Minibinder mutations against a Labedella SRPBCC domain-containing protein

Target, the Labedella SRPBCC protein or one domain of it: MPDVILTRRLDAPRDLVWRACTDPATFAAWFWPPRLEPRYVLDARVGGSWRVESPVALMAVGGVFAVVSPPELLVYSWRWDGEQEESRVELRLVPARERSTLLELTHTGISTDETAADLRQGWNDYLDRLPAALSERDG

Starting binder, 74 residues: NDEDEEELEEFQEDLEEILKDIKKNAKKLQKLILKIRKKLAEGTMSPETTEKTRKFFAEVNRVNRLYLFRLADQ

Co-folded model of the target and the binder:
């Protein structure tokens, strides 16, 4: 079973990165591109739900939080609207030198290499926007 | 040189036509998504056909995501 494993070093402390992953307004600043006009629901507690929906693109994804251990570990399910496959995302934040964060992303439960490649590209795209969102919040 | 410049212009025109076709097909794809959603919501198909339709719909949705995240940002 193919997995997506990505690591990013972010020049922000874990508390800021955690907020960017769990607060709806802050998460909306980086996750999906604005051209998709995404709408966000993010209830970051165990058993809480999350959803990102783009009416203009006719797509939505969502799930349920399984682990919420601030500022260290976030685990949630992932299912595209209208699809049966449910996968699992783990975000782990490790403190690093100079008040920075090592973000470790693991996305498991993916059934095909094609879907894994699509998700890997998607996560690379999302995570590429995250550093700028963290810098803009500081400034 | 003139031959290189003309060849580049032909490449640019070819790309422009391909992008127009992609945008047109993306709109057709979204119309297909809406048709499939409506048919599934009506609940009038046999269980066997419903399952085949859901599997096909997952592939349609994957293609839509490919277009919108990877190909369509022009």
């Amino acid at each position: 079973m193919p997995d997506v494993i990505l690591t990013r070093r972010l020049d922000a402390p874990r508390d800021l990165v955690w907020r960017a992953c769990t607060d709806p307004a802050t998460f909306a600043a980086w996750f999906w591109p604005p051209r998709l006009e995404p709408r966000y629901v993010l209830d970051a507690r165990v058993g809480g739900s999350w959803r990102v929906e783009s009416p203009v693109a006719l797509m939505a994804v969502g799930g349920v939080f399984a682990v919420v251990s601030p500022p260290e570990l976030l685990v949630y399910s992932w299912r595209w609207d209208g699809e049966q496959e449910e996968s699992r995302v783990e975000l782990r934040l490790v403190p690093a030198r100079e008040r920075s964060t090592l973000l470790e992303l693991t996305h498991t439960g993916i059934s095909t290499d094609e879907t894994a490649a699509d998700l890997r590209q998607g996560w690379n795209d999302y995570l590429d926007r995250l550093p700028a969102a963290l810098s803009e919040r500081d400034g | 040189n003139d031959e290189d410049e003309e060849e580049l212009e032909e490449f640019q025109e070819d790309l422009e036509e391909i992008l127009k076709d992609i945008k047109k097909n993306a709109k057709k794809l979204q119309k297909l998504i809406l048709k499939i959603r409506k048919k599934l919501a009506e609940g009038t198909m046999s269980p066997e056909t419903t399952e085949k339709t859901r599997k096909f719909f997952a592939e349609v949705n994957r293609v839509n995501r490919l277009y919108l995240f990877r190909l369509a940002d022009q």

The target site included a hydrophobic group (Trp32, Leu36, Leu58, Met59, Trp80, Tyr126), the basic Arg35, and acidic residues on a loop (Asp81, Glu83) and a helix (Glu114, Asp118). Every structure and binding outcome here was predicted by computation, not measured. Each mutant was made from the best binder so far, the incumbent. The starting binder could not be placed on the target with confidence.

1. With R65I and D73E, predicted binding went down. Neither this mutant nor the starting binder docked reliably, so contacts could not explain the difference.

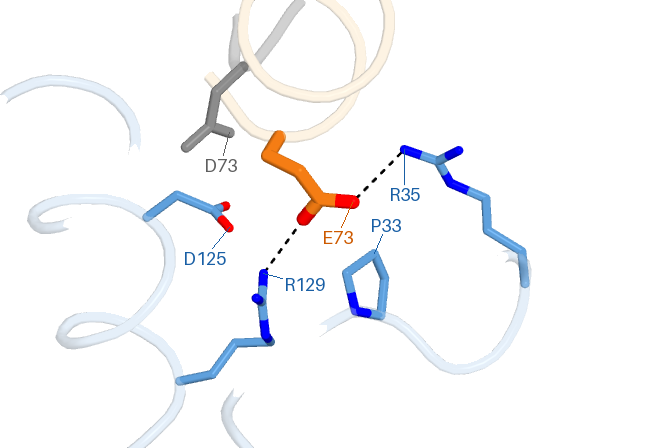
D73E near target Pro33, Arg35, Asp125 and Arg129, with the old binder overlaid on the new pose; old side chains are gray, new ones orange and target residues blue. The close-ups each come from a single predicted structure, whose polar contacts are dashed; the text counts only contacts that most of the models share.

2. For E51Q and L68N, predicted binding improved greatly, and this mutant became the incumbent. A defined pose emerged, in which binder Asn68, on helix 3, lay against target Ala57 and Met59 and hydrogen-bonded through its backbone to target Arg35. Binder Gln51 made no consistent contact, although removing a negative charge may have helped against an acidic site.

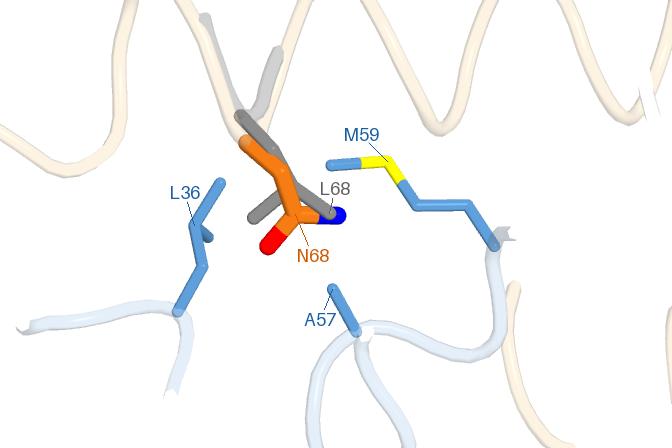
L68N with target Leu36, Ala57 and Met59.

3. Given L34M and R62Y, the mutant was expected to bind less well than the incumbent. Binder Met34, on helix 2, met target Leu58 as leucine had. On helix 3, Tyr62 still rested on target Asp118 but could not form arginine's salt bridge. That was a plausible cost, even though binder Arg65 picked up a bridge to the same aspartate.

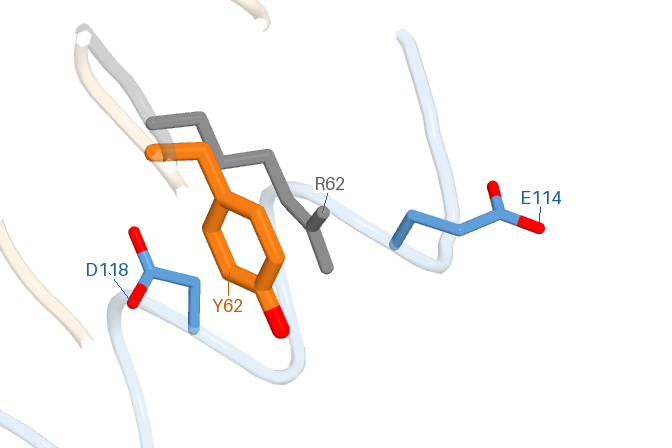
R62Y with target Glu114 and Asp118.

4. Modelling placed N61S with N64E far below the incumbent, and the pose became uncertain. Binder Asn61 had only grazed target Asp81 and Glu83, whereas Asn64 had hydrogen-bonded to the backbone of target Ala57. Glutamate lacks the amide's hydrogen-bond donor and brings a negative charge, either of which may have hurt.

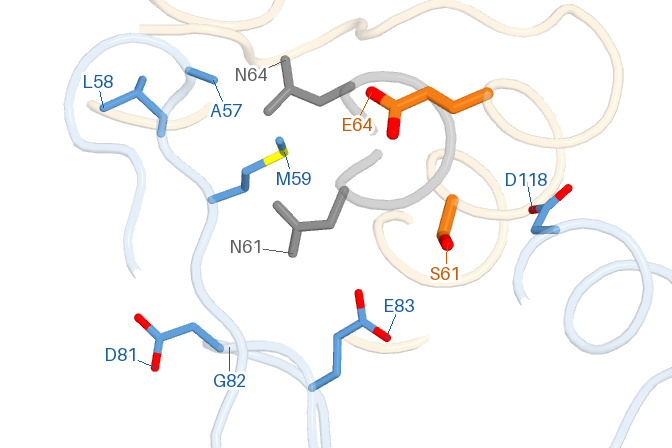
N64E and N61S overlaid on the earlier pose, near target Ala57, Met59, Asp81 and Glu83.

5. In silico, affinity declined with Q30L and N61Y. Binder Gln30, on helix 2, had hydrogen-bonded to the backbone of target Val56. Leucine lay against target Ala57 and Leu58 but could not make that bond, while binder Tyr61 settled on target Gly82. The added hydrophobic surface apparently did not compensate.

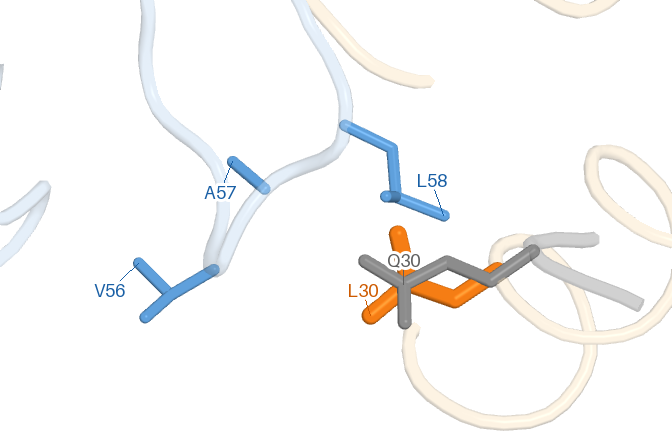
Q30L with target Val56, Ala57 and Leu58.

6. When R37Q and R62E were made, predicted binding fell. Binder position 37, on helix 2, lost its hydrogen bond to the backbone of target Leu58. Binder Glu62 found a hydrogen bond to target Thr115, but put a negative charge beside target Asp118, probably turning attraction into repulsion.

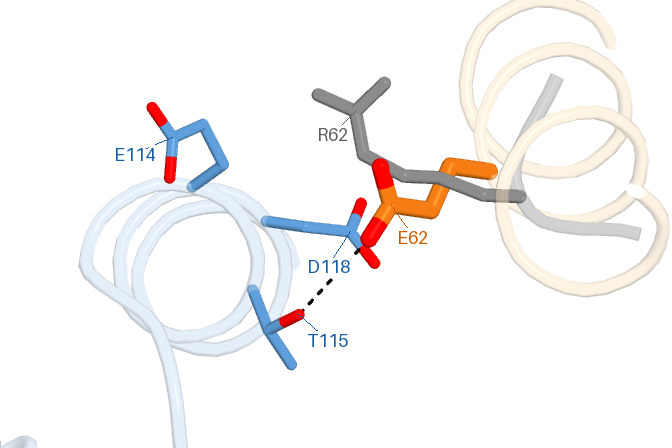
R62E with target Glu114, Thr115 and Asp118.

7. For R54E and A58K, both on helix 3, predicted binding was essentially unchanged, and the incumbent stayed. Binder Glu54 hydrogen-bonded to target Gln84, where arginine had simply rested. Binder Lys58 lay against target Glu83, as alanine had, without forming a salt bridge.

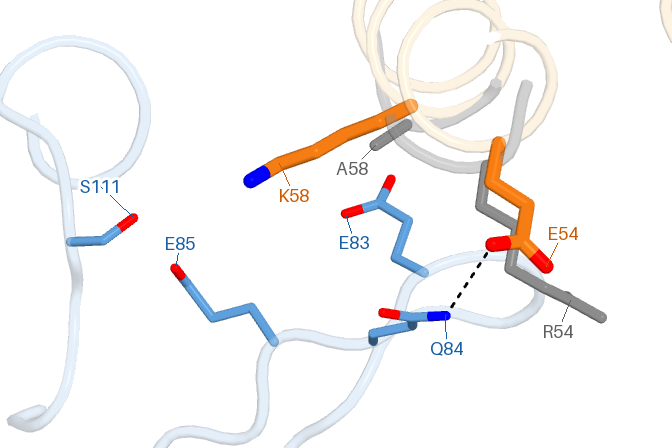
A58K and R54E with target Glu83, Gln84, Glu85 and Ser111.

8. Given R62H and A72E, the mutant was expected to fall short of the incumbent. Binder His62, shorter than arginine and mostly neutral, offered target Asp118 a hydrogen bond in place of a salt bridge, probably a poorer exchange. Glu72, in the binder's terminal loop, made fuller contact with target Arg35 but no ion pair.

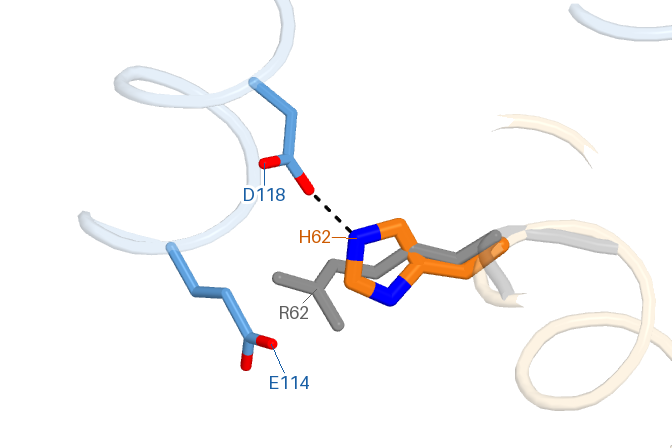
R62H with target Glu114 and Asp118.

9. Modelling put R37A with R54Q about level with the incumbent, which was kept. Binder Ala37 gave up the hydrogen bond to the backbone of target Leu58, but binder Asn64 gained one there, and Gln54 bonded to target Gln84. The bond from binder Arg37 therefore seemed replaceable.

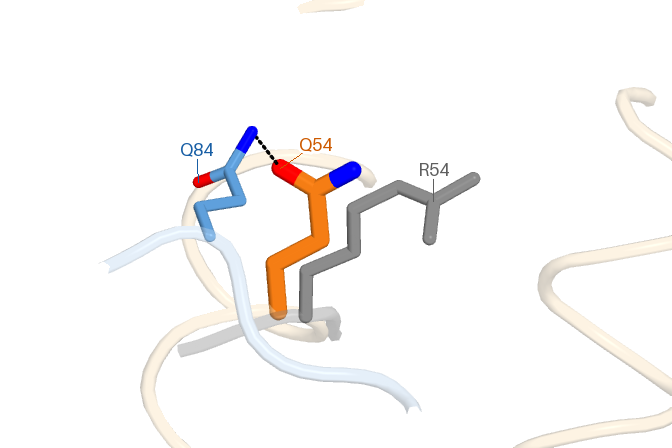
R54Q with target Gln84.

10. In silico, affinity dropped steeply with R37Y and R65S, and no reliable pose remained. Binder Arg65, on helix 3, had lain across target Met59 and Trp80 and formed a salt bridge with target Glu83. Serine has neither the reach nor the charge for this. Since position 37 had tolerated alanine, R65S was the likelier cause, though a bulky tyrosine may also have interfered.

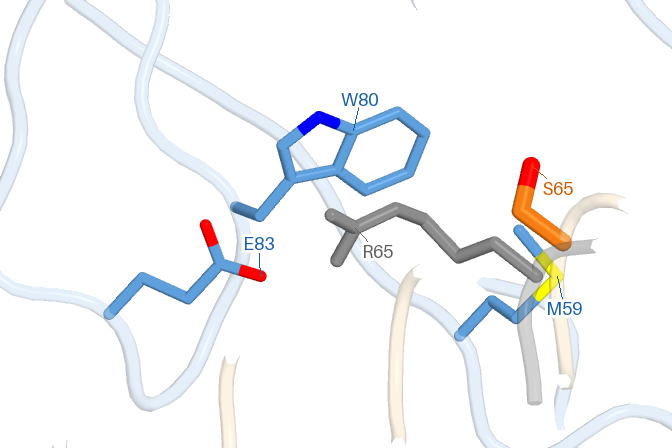
R65S with target Met59, Trp80 and Glu83.

11. With L66M and F69R, predicted binding went down. Binder Phe69, on helix 3, had nestled among target Trp32, Leu36, Met59, Trp80 and Tyr126. Arginine left this hydrophobic group for target Gln121 and a salt bridge with Asp118, which apparently could not replace the aromatic packing. Binder position 66 hardly engaged the target before or after.

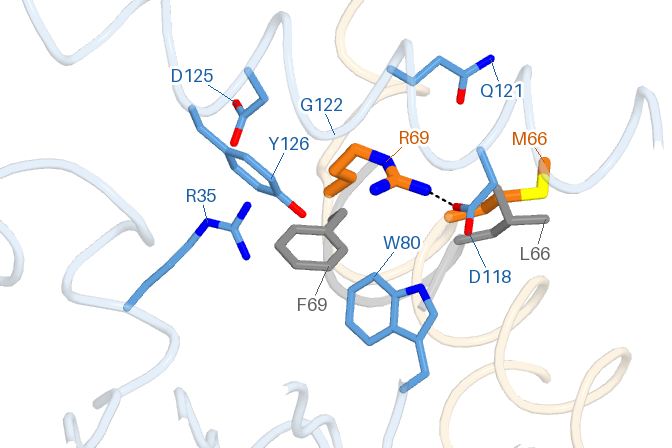
F69R and L66M near target Arg35, Trp80, Asp118, Gln121 and Tyr126.

12. For R37K and L66F, predicted binding held roughly steady, and neither was adopted. Binder Lys37 lost the bond to the backbone of target Leu58 and only brushed target Asp81, while binder Phe66 found no lasting partner. Neither position appeared to contribute much.

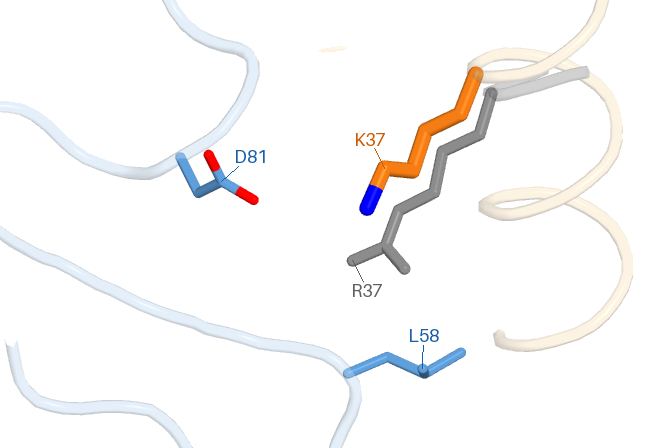
R37K with target Leu58 and Asp81.

13. Given Q30R and F57M, the mutant was expected to surpass the incumbent by a wide margin, and it took over, retaining E51Q and L68N. Binder Arg30 kept glutamine's hydrogen bond to the backbone of target Val56 and its contact with Leu58. Binder Met57 lost phenylalanine's faint contact with target Gly82, and binder Asn61 gained a hydrogen bond to target Glu83. These small changes did not explain so large a gain, and neither mutation was tested alone.

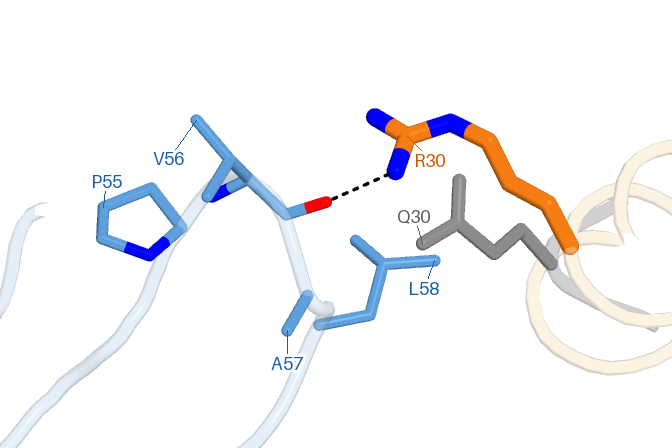
Q30R with target Pro55, Val56, Ala57 and Leu58.

14. Modelling placed R54L with N64I below the new incumbent. Binder Leu54 was as marginal a contact as arginine had been. Binder Ile64 only skimmed target Ala57 and Met59, and its side chain could not hydrogen-bond to the Ala57 backbone. Although binder Asn68 took up such a bond, the result again suggested a preference for asparagine at 64.

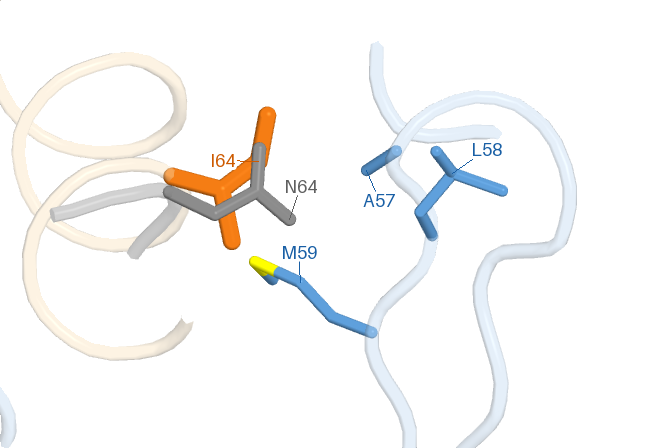
N64I with target Ala57, Leu58 and Met59.

15. In silico, affinity declined sharply with F69A and R70F. Binder Ala69 was too small to reach the hydrophobic group, and Phe70 lost arginine's contact with target Gln121. The salt bridge from binder Asp73 to target Arg35 also disappeared, as did the bond from binder Arg30 to target Val56. Removing the ring at 69 probably loosened the wider interface.

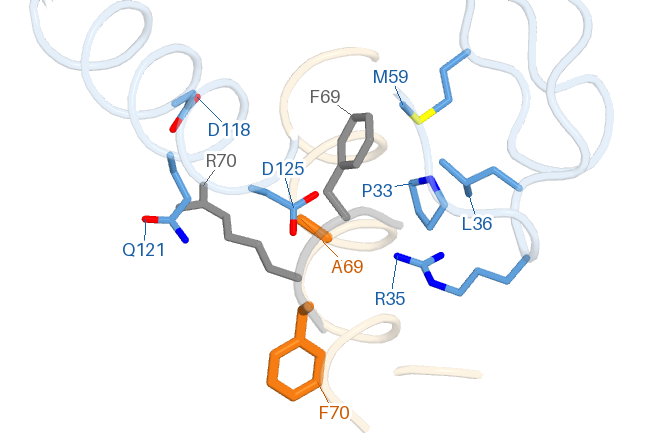
F69A and R70F near target Arg35, Leu36, Met59 and Gln121.

16. When R62Q and N68L were made, predicted binding fell steeply. Binder Arg62 had by now been bridging both target Glu114 and Asp118; neutral glutamine lost both ion pairs and hydrogen-bonded to target Thr115. Binder Leu68 kept asparagine's contacts and added target Leu36, but neighbouring Phe69 lost its backbone bond to target Arg35. Either mutation could have contributed.

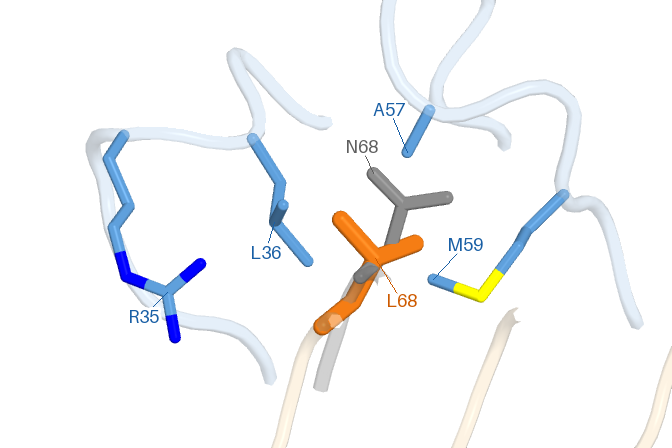
N68L with target Arg35, Leu36, Ala57 and Met59.

17. For R37I and A72Y, predicted binding deteriorated greatly. Binder Ile37 lost the backbone bond to target Leu58 and scarcely reached it. Binder Tyr72 lay on target Ala57 and Leu58, whereas alanine had sat by target Arg35. Binder Arg62 also lost its bridge to target Asp118, suggesting that the binder had shifted, perhaps to accommodate the tyrosine.

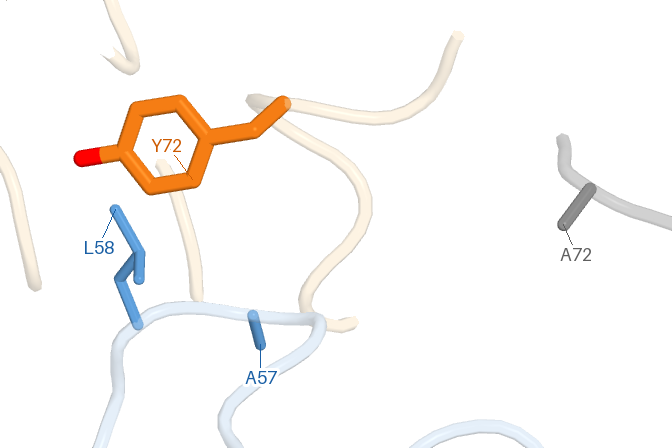
A72Y with target Ala57 and Leu58, the old binder overlaid on the new pose.

The best design was mutant 13, carrying Q30R, E51Q, F57M and L68N. It had a confidently modelled interface and was predicted to bind far better than the starting binder.

Final binder: NDEDEEELEEFQEDLEEILKDIKKNAKKLRKLILKIRKKLAEGTMSPETTQKTRKFMAEVNRVNRLYNFRLADQ

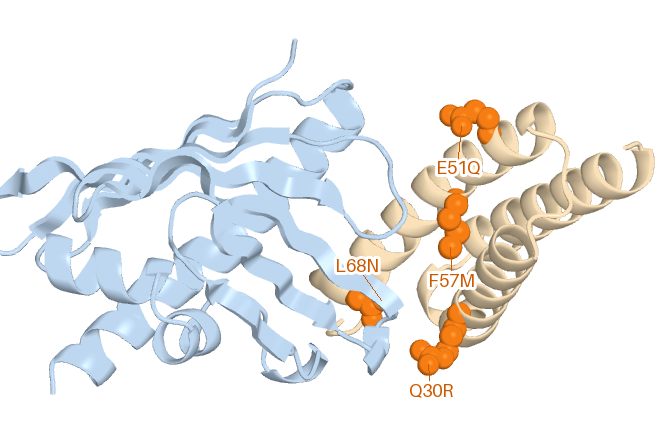
The final complex, with the target pale blue, the binder pale orange and side chains that differ from the start as orange spheres.

The predictions favored an interface carried mainly by binder helix 3, though all mutations came in pairs, so individual roles were inferred. The target's hydrophobic group suited a large aromatic, binder Phe69. Its acidic residues suited long, positive side chains: binder Arg62 for target Glu114 and Asp118, and binder Arg65 for target Glu83 and the neighbouring Trp80. Along target Val56 to Met59, the models preferred binder Arg30 and Asn64 as backbone hydrogen-bond partners and a small amide at 68, with Ile33 and Leu34 covering target Leu58. Binder Asp73 paired with target Arg35.

Binder positions 37, 54, 58 and 66 tolerated some substitutions without predicted gain. The predictions argued against a neutral or acidic residue at 62, a small or charged one at 69, serine at 65, glutamate at 64, aliphatic side chains at 30, 64 or 68, and possibly bulk at 72.